# Recognition of an Anaerobacillus DUF2524 protein by a nanobody

A glutamate projects from a helix of the target, a DUF2524 domain-containing protein from Anaerobacillus, and meets two loops of a nanobody. Around it lies a helical surface rich in glutamines and aliphatic side chains. All structures and binding outcomes here are computed predictions, not experimental measurements.

Target sequence: MATHEQVKEQLQQVGEILQLAEEQLNSAKQVQGGDDIKYDEAQLQLEQINNHIERLLMSATPEQRDQLFRARQQVNQMQNKMILGI

Starting nanobody, the first working design: ELQLVESGGGLVQAGGSLTVSCAASGDTFFIFYMGWSRQAPGKERELVAEILIRGRTRYADTVKGRFTISRDNAKNTLYLQMNSLKPEDTAMYYCAAALGIGRLSGYKHWGQGTQVTVSG

A model of the two together, with the target as the first chain:
Amino acid sequence: MATHEQVKEQLQQVGEILQLAEEQLNSAKQVQGGDDIKYDEAQLQLEQINNHIERLLMSATPEQRDQLFRARQQVNQMQNKMILGI
Amino acid sequence: ELQLVESGGGLVQAGGSLTVSCAASGDTFFIFYMGWSRQAPGKERELVAEILIRGRTRYADTVKGRFTISRDNAKNTLYLQMNSLKPEDTAMYYCAAALGIGRLSGYKHWGQGTQVTVSG
Repeated sequence: MATHEQVKEQLQQVGEILQLAEEQLNSAKQVQGGDDIKYDEAQLQLEQINNHIERLLMSATPEQRDQLFRARQQVNQMQNKMILGI
Repeated sequence: ELQLVESGGGLVQAGGSLTVSCAASGDTFFIFYMGWSRQAPGKERELVAEILIRGRTRYADTVKGRFTISRDNAKNTLYLQMNSLKPEDTAMYYCAAALGIGRLSGYKHWGQGTQVTVSG
């Protein structure tokens, strides 16, 4: 079963990873370009946290499912932005 | 919450070897970059090694070739193997975790430290 603390921590980590990924996406748009290693690592973090959210969703309460579902949508949107470079 | 606990410090003779370990709690160890820092008395804290999620490593020039960082995601454990130890390596060694690659300031999760003392 997903605990309240696991879900709270997951949502907090999602927020931090999204901010860091957005920074890498924005850096890649600069004239000098971004850091390929940091960009690739951010994509990996998004993939791994998405998988963990899906595991938490399997045992989440109805209230937790709404929060986790919205977080997953944000992660997937960032993943798409980073693939397209936009 | 990610919590970090170091162990394995001790007294070792110059030229000797020592491995320090860091046990991480929580179920999200796999999303963190991990690192080891050290602080000798009267000196600023120094990042000596870091390991990325895919396993790439970086080392401070002062320890390059002598220290090896590794991680075991299945055991939620970080290691620092220290060979050819010098008295200058005497310090409190701290395990640290970050979500963003960068400078020491990006490391927001820290352990309590384990003392390594190298005698001549």

Numbering is sequential along each chain and follows no antibody scheme. Every mutation is in the binder.

1. What F30I does to predicted binding is leave it about as it is. In CDR1, Phe30 lies against target Gln48 and His52. Isoleucine keeps only Gln48, but binder Thr28 now meets His52, perhaps compensating. The mutation is not kept.

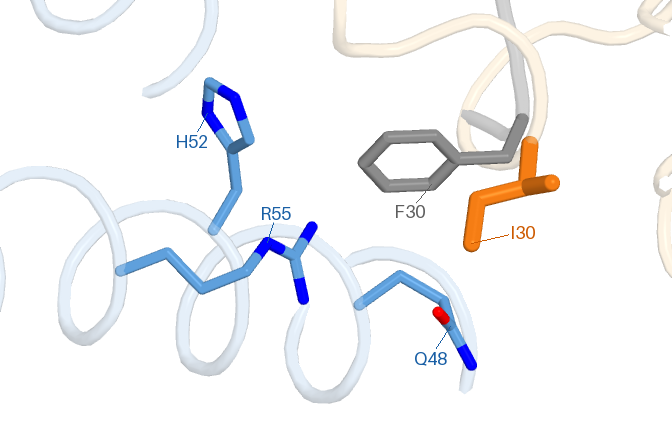
F30I beside target Gln48, His52 and Arg55, with the old side chain gray, the new one orange and target residues blue. Here and below, any dashes link polar atoms that lie close in one sampled model; the text goes by what most predictions agree on, which may be fewer bonds.

2. The predicted interaction between the target and the Y33S variant suffers greatly. The CDR1 tyrosine rests on target Glu41 and Gln45, and with serine the binder cannot be placed reliably. Serine is probably too short to cover this surface, and Tyr33 stays.

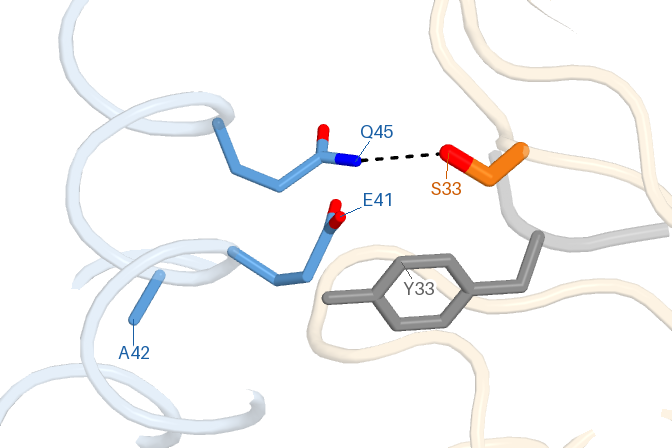
Y33S with target Glu41, Ala42 and Gln45.

3. The F32E+Y33L+I53L variant is expected to bind far less strongly. Beforehand, Phe32 grazes target Gln13, Tyr33 covers target Glu41 and Gln45, and Ile53 lies against target Leu44 and Gln45. No dependable complex emerges, so blame cannot be divided, and the variant is dropped.

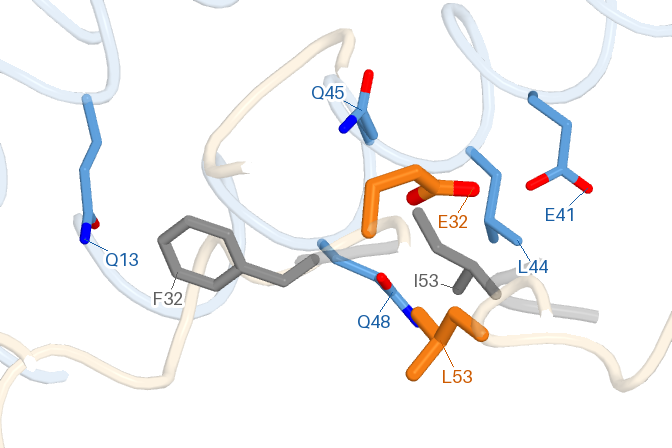
F32E and I53L overlaid on the earlier pose, with target Gln13, Glu41, Leu44 and Gln45.

4. Relative to the working design, M34L+I53L+R56Y makes the modelled interaction stronger. In CDR2, Leu53 preserves the contacts with target Leu44 and Gln45 and the backbone hydrogen bond to target Glu41, and now also packs against that glutamate. The backbone of binder Arg54 gains a bond to it too. Tyr56 only brushes target Ile37, where arginine packed, and position 34 has no steady contact before or after. A closer fit around the glutamate may explain the gain, though no mutation is isolated. All three are carried forward.

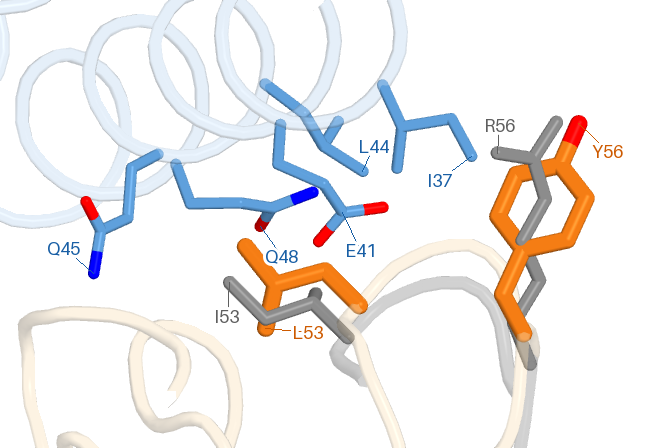
I53L and R56Y with target Ile37, Glu41, Leu44 and Gln45.

5. Given I31Y, the model expects improved binding. Ile31 touches target Gln13, Gln48 and Ile49, and its backbone bonds to target Gln45. Tyrosine retains all this, reaches target Ile17 and His52, and hydrogen-bonds to target Gln10 and Gln13. A large ring with a polar tip seems to suit this mixture of hydrocarbon and amides, outweighing hydrogen bonds lost by binder Glu1, Asp27 and Thr28. Tyr31 joins the working design.

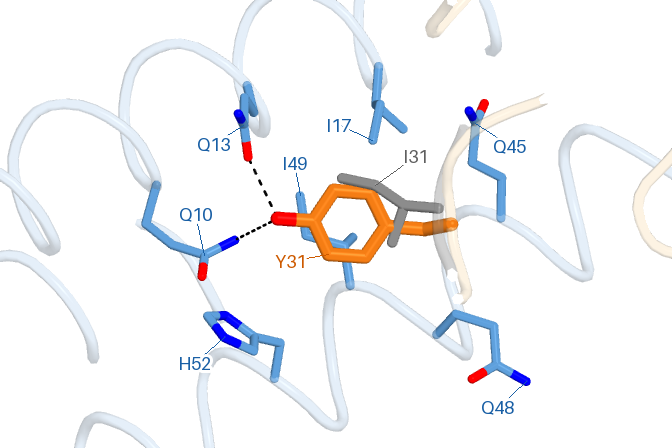
I31Y among target Gln10, Gln13, Ile17, Gln48, Ile49 and His52.

6. With L52S+R58N, predicted binding holds steady. Leu52 leans on target Glu41, and serine adds a hydrogen bond to it, while position 58 makes no lasting contact. Binder Tyr33 loses its packing on target Glu41 and Gln45, which may cancel the benefit. The pair is set aside.

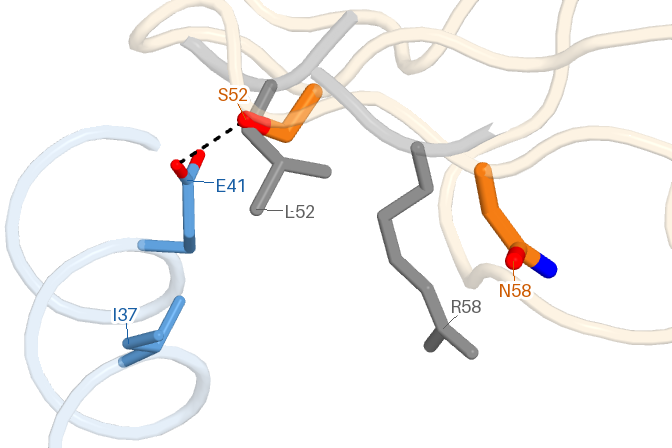
L52S and R58N with target Ile37 and Glu41.

7. What F32Q+L99V+I101T does to computed binding is weaken it sharply. In CDR3, Leu99 lies across target Gln13, Glu16 and Ile17, and Ile101 meets target Lys38. Binder Phe32 also touches target Gln13. The variant has no trustworthy pose, plausibly because so much nonpolar surface goes at once, and it is discarded.

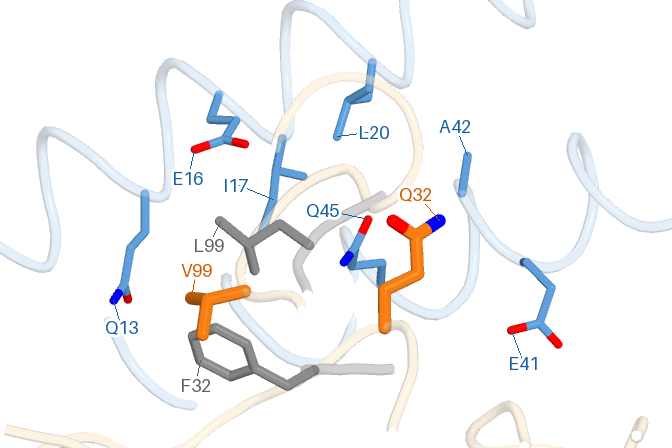
L99V and F32Q overlaid on the earlier pose, with target Gln13, Glu16, Ile17 and Gln45.

8. The modelled interaction between the target and the R54W variant suffers badly. Arg54 rests on target Leu44 and bonds through its backbone to target Glu41, whereas tryptophan leaves the binder's placement uncertain. A rigid indole may not fit where a flexible, positive chain borders acidic residues. Arg54 remains.

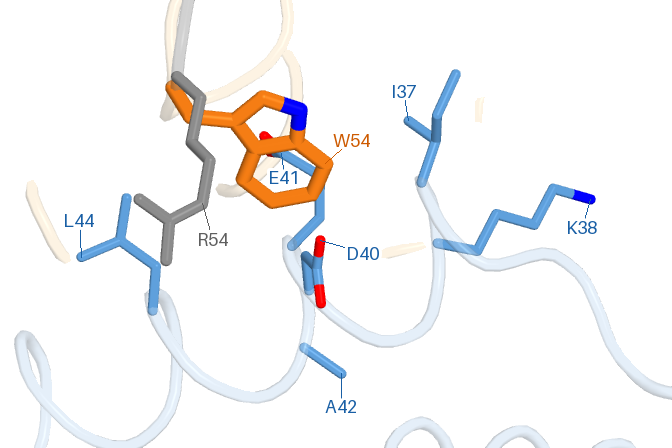
R54W overlaid on the earlier pose, with target Asp40, Glu41 and Leu44.

9. The L53M+K108N+H109Y variant is predicted to bind much less strongly. It replaces the leucine at target Glu41, Leu44 and Gln45, a lysine salt-bridged to target Glu16, and a histidine skimming target Glu9. Losing the leucine's fit or the charge pair could each matter, but no reliable structure distinguishes them. None is kept.

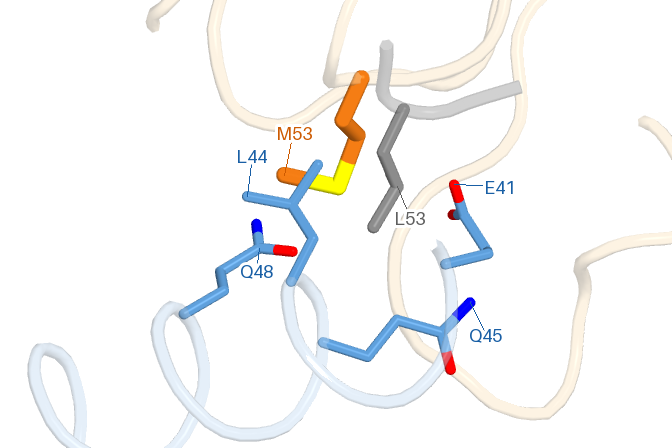
L53M with target Glu41, Leu44, Gln45 and Gln48.

10. Relative to the working design, L52S alone makes the predicted interaction neither stronger nor weaker. Serine again hydrogen-bonds to target Glu41, and binder Arg54 settles against that residue, but binder Phe32, Tyr33 and Leu53 each lose some packing. The exchange appears even, and Leu52 stays.

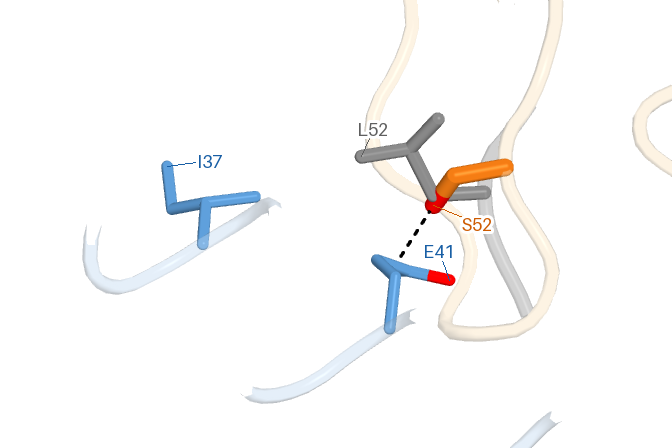
L52S beside target Ile37 and Glu41.

11. Given L53V, the model expects greatly diminished binding. Leucine spans target Glu41, Leu44 and Gln45, while valine yields no well-defined complex. Because isoleucine, also beta-branched, is tolerated in the starting design, short reach is a likelier cause than branching. Leu53 is retained.

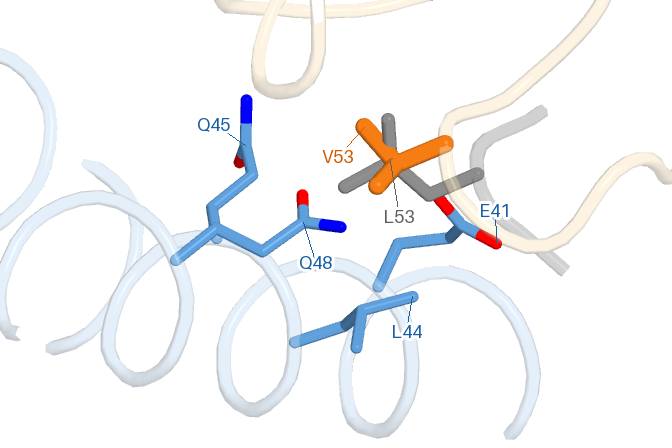
L53V with target Glu41, Leu44, Gln45 and Gln48.

12. With Y33A, predicted binding deteriorates severely. Alanine holds neither of tyrosine's contacts, target Glu41 and Gln45. Elsewhere, binder Arg54 loses its backbone bond to that glutamate, and binder Tyr31 leaves target Ile17. Together with Y33S, this suggests that the ring supports the wider interface, and Tyr33 stays.

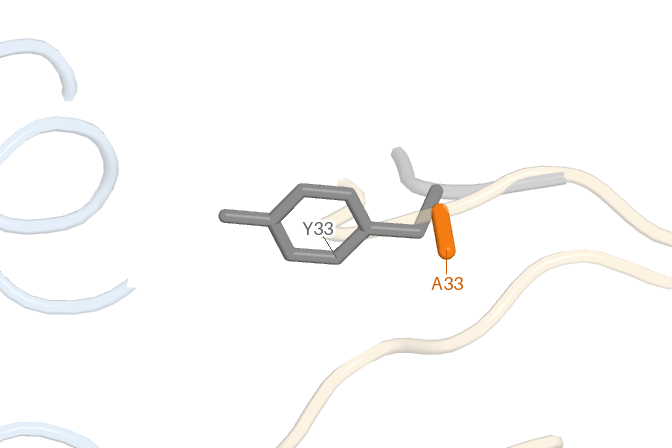
Y33A, with the old binder overlaid on the new pose and no target residue near enough to draw.

13. What L52S+R103S does to modelled binding is leave it essentially unchanged. Ser52 again gains its hydrogen bond to target Glu41 as packing is lost elsewhere. Neither arginine nor serine at binder position 103 engages the target steadily. The pair is not adopted.

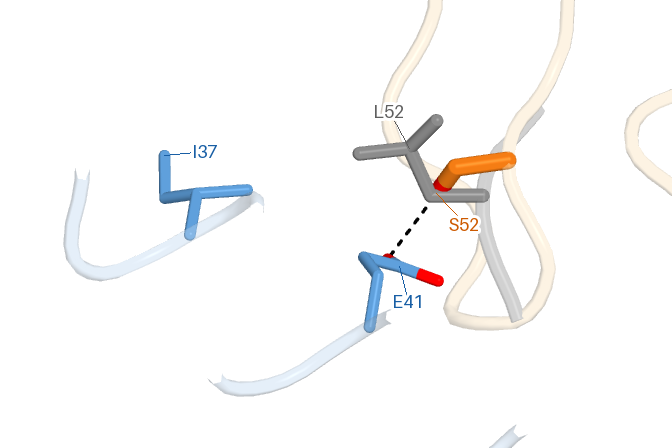
L52S with target Ile37 and Glu41.

14. The predicted interaction between the target and the F30K variant suffers heavily. Phe30 now only grazes target Gln48, so lost contact hardly explains why lysine gives no dependable pose. Repulsion from nearby target Arg55 is one possibility. The mutation is rejected.

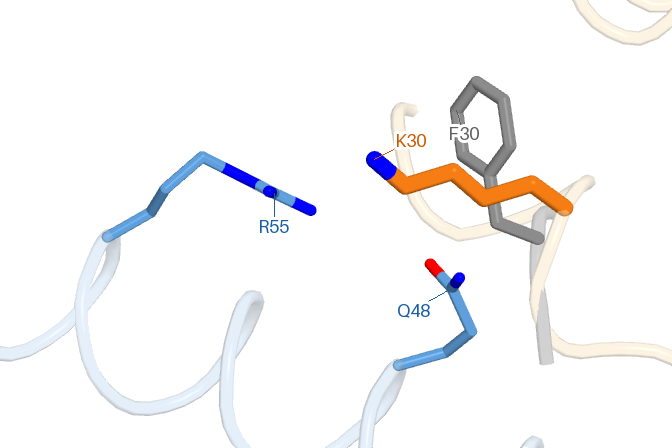
F30K overlaid on the earlier pose, with target Gln48 and Arg55.

15. The Y31N variant is expected to bind far more weakly. Tyrosine bridges from target Gln10, Gln13 and Ile17 to target Gln48, Ile49 and His52, and with asparagine no clear arrangement is found. Since isoleucine also serves here, hydrogen-bonding ability seems insufficient without nonpolar bulk. Tyr31 remains.

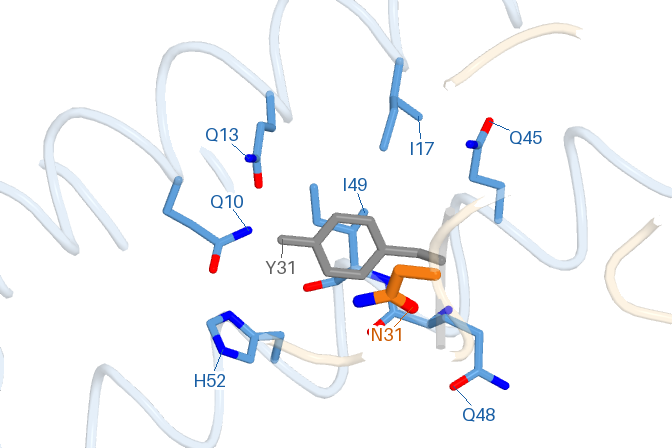
Y31N overlaid on the earlier pose, with target Gln10, Gln13, Ile17, Gln48, Ile49 and His52.

16. Relative to the working design, F30V+G100R makes the computed interaction far weaker. Phe30 lightly touches target Gln48, as Gly100 does target Leu20, and the variant cannot be positioned with confidence. Arginine may crowd the helix or distort CDR3, but this pair alone cannot establish that. The variant is dropped.

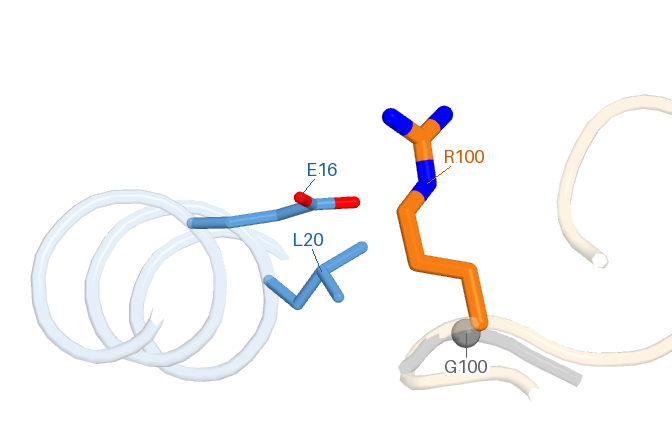
G100R overlaid on the earlier pose, with target Glu16 and Leu20.

17. Given F30V+L52S, the model expects improved binding. Valine sits against target Gln48, which phenylalanine only brushed, and Ser52 hydrogen-bonds to target Glu41. As L52S alone is neutral, the gain probably comes from valine or from the combination. The result also points to G100R as the likelier liability in the previous variant. Both F30V and L52S enter the working design.

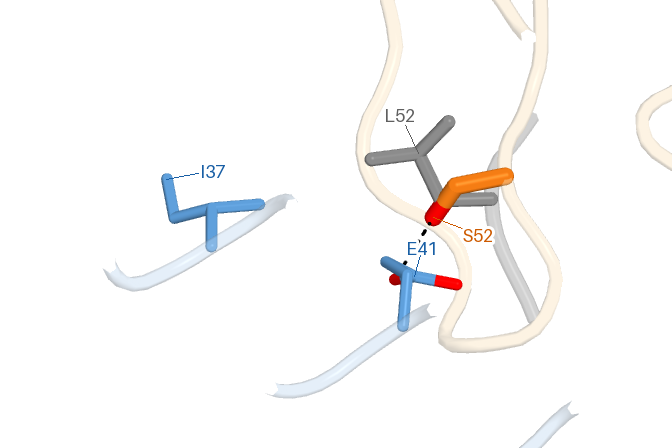
L52S next to target Ile37 and Glu41.

18. With T28Y+F32H, predicted binding deteriorates steeply. Tyr28 keeps threonine's contact with target His52 and adds target Glu9, while His32, like phenylalanine, scarcely reaches target Gln13. However, target His52 loses its hydrogen bond to binder Asp27 and its packing with binder Tyr31. The new tyrosine may disturb that arrangement, though His32 could contribute. Neither is kept.

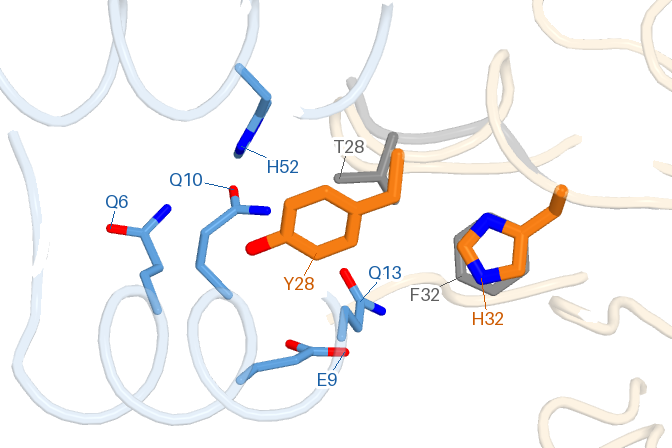
T28Y and F32H with target Glu9, Gln13 and His52.

The best design overall is variant 17, which carries F30V+I31Y+M34L+L52S+I53L+R56Y. It is predicted to bind far better than the starting nanobody, with a confidently modelled interface.

Final sequence: ELQLVESGGGLVQAGGSLTVSCAASGDTFVYFYLGWSRQAPGKERELVAEISLRGYTRYADTVKGRFTISRDNAKNTLYLQMNSLKPEDTAMYYCAAALGIGRLSGYKHWGQGTQVTVSG

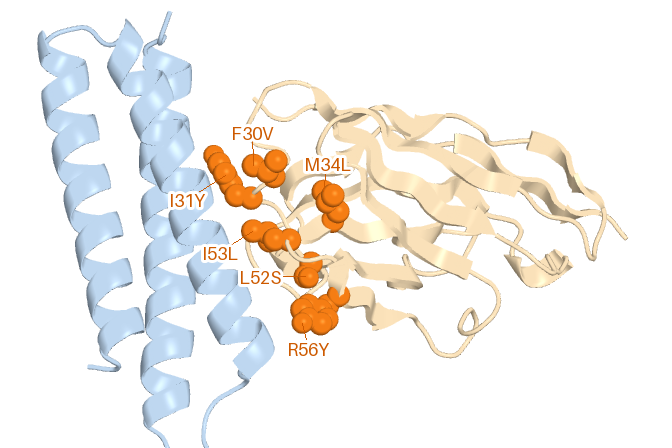
The final complex, with the target pale blue, the binder pale orange and side chains that differ from the start as orange spheres.

The predictions favor a binder that covers the target's glutamine-rich helical surface and surrounds its Glu41. In CDR1, that means tyrosine at 31, spanning target Gln13 to His52, and tyrosine at 33, against the glutamate. Position 30 suits a nonpolar side chain, with valine doing best when paired with Ser52. In CDR2, Ser52 and the backbones of Leu53 and Arg54 hydrogen-bond to target Glu41, while the leucine and arginine side chains cover target Leu44. Binder Asp27 pairs with target His52 and Arg55, and binder Leu99 lies over target Gln13, Glu16 and Ile17.

The predictions disfavor small side chains at binder position 33, asparagine at 31, valine at 53, lysine at 30, tryptophan at 54 and probably arginine at 100. Binder Thr28, Phe32, Leu99, Ile101, Lys108 and His109 are also prudently left alone, although the evidence there comes only from combined mutations.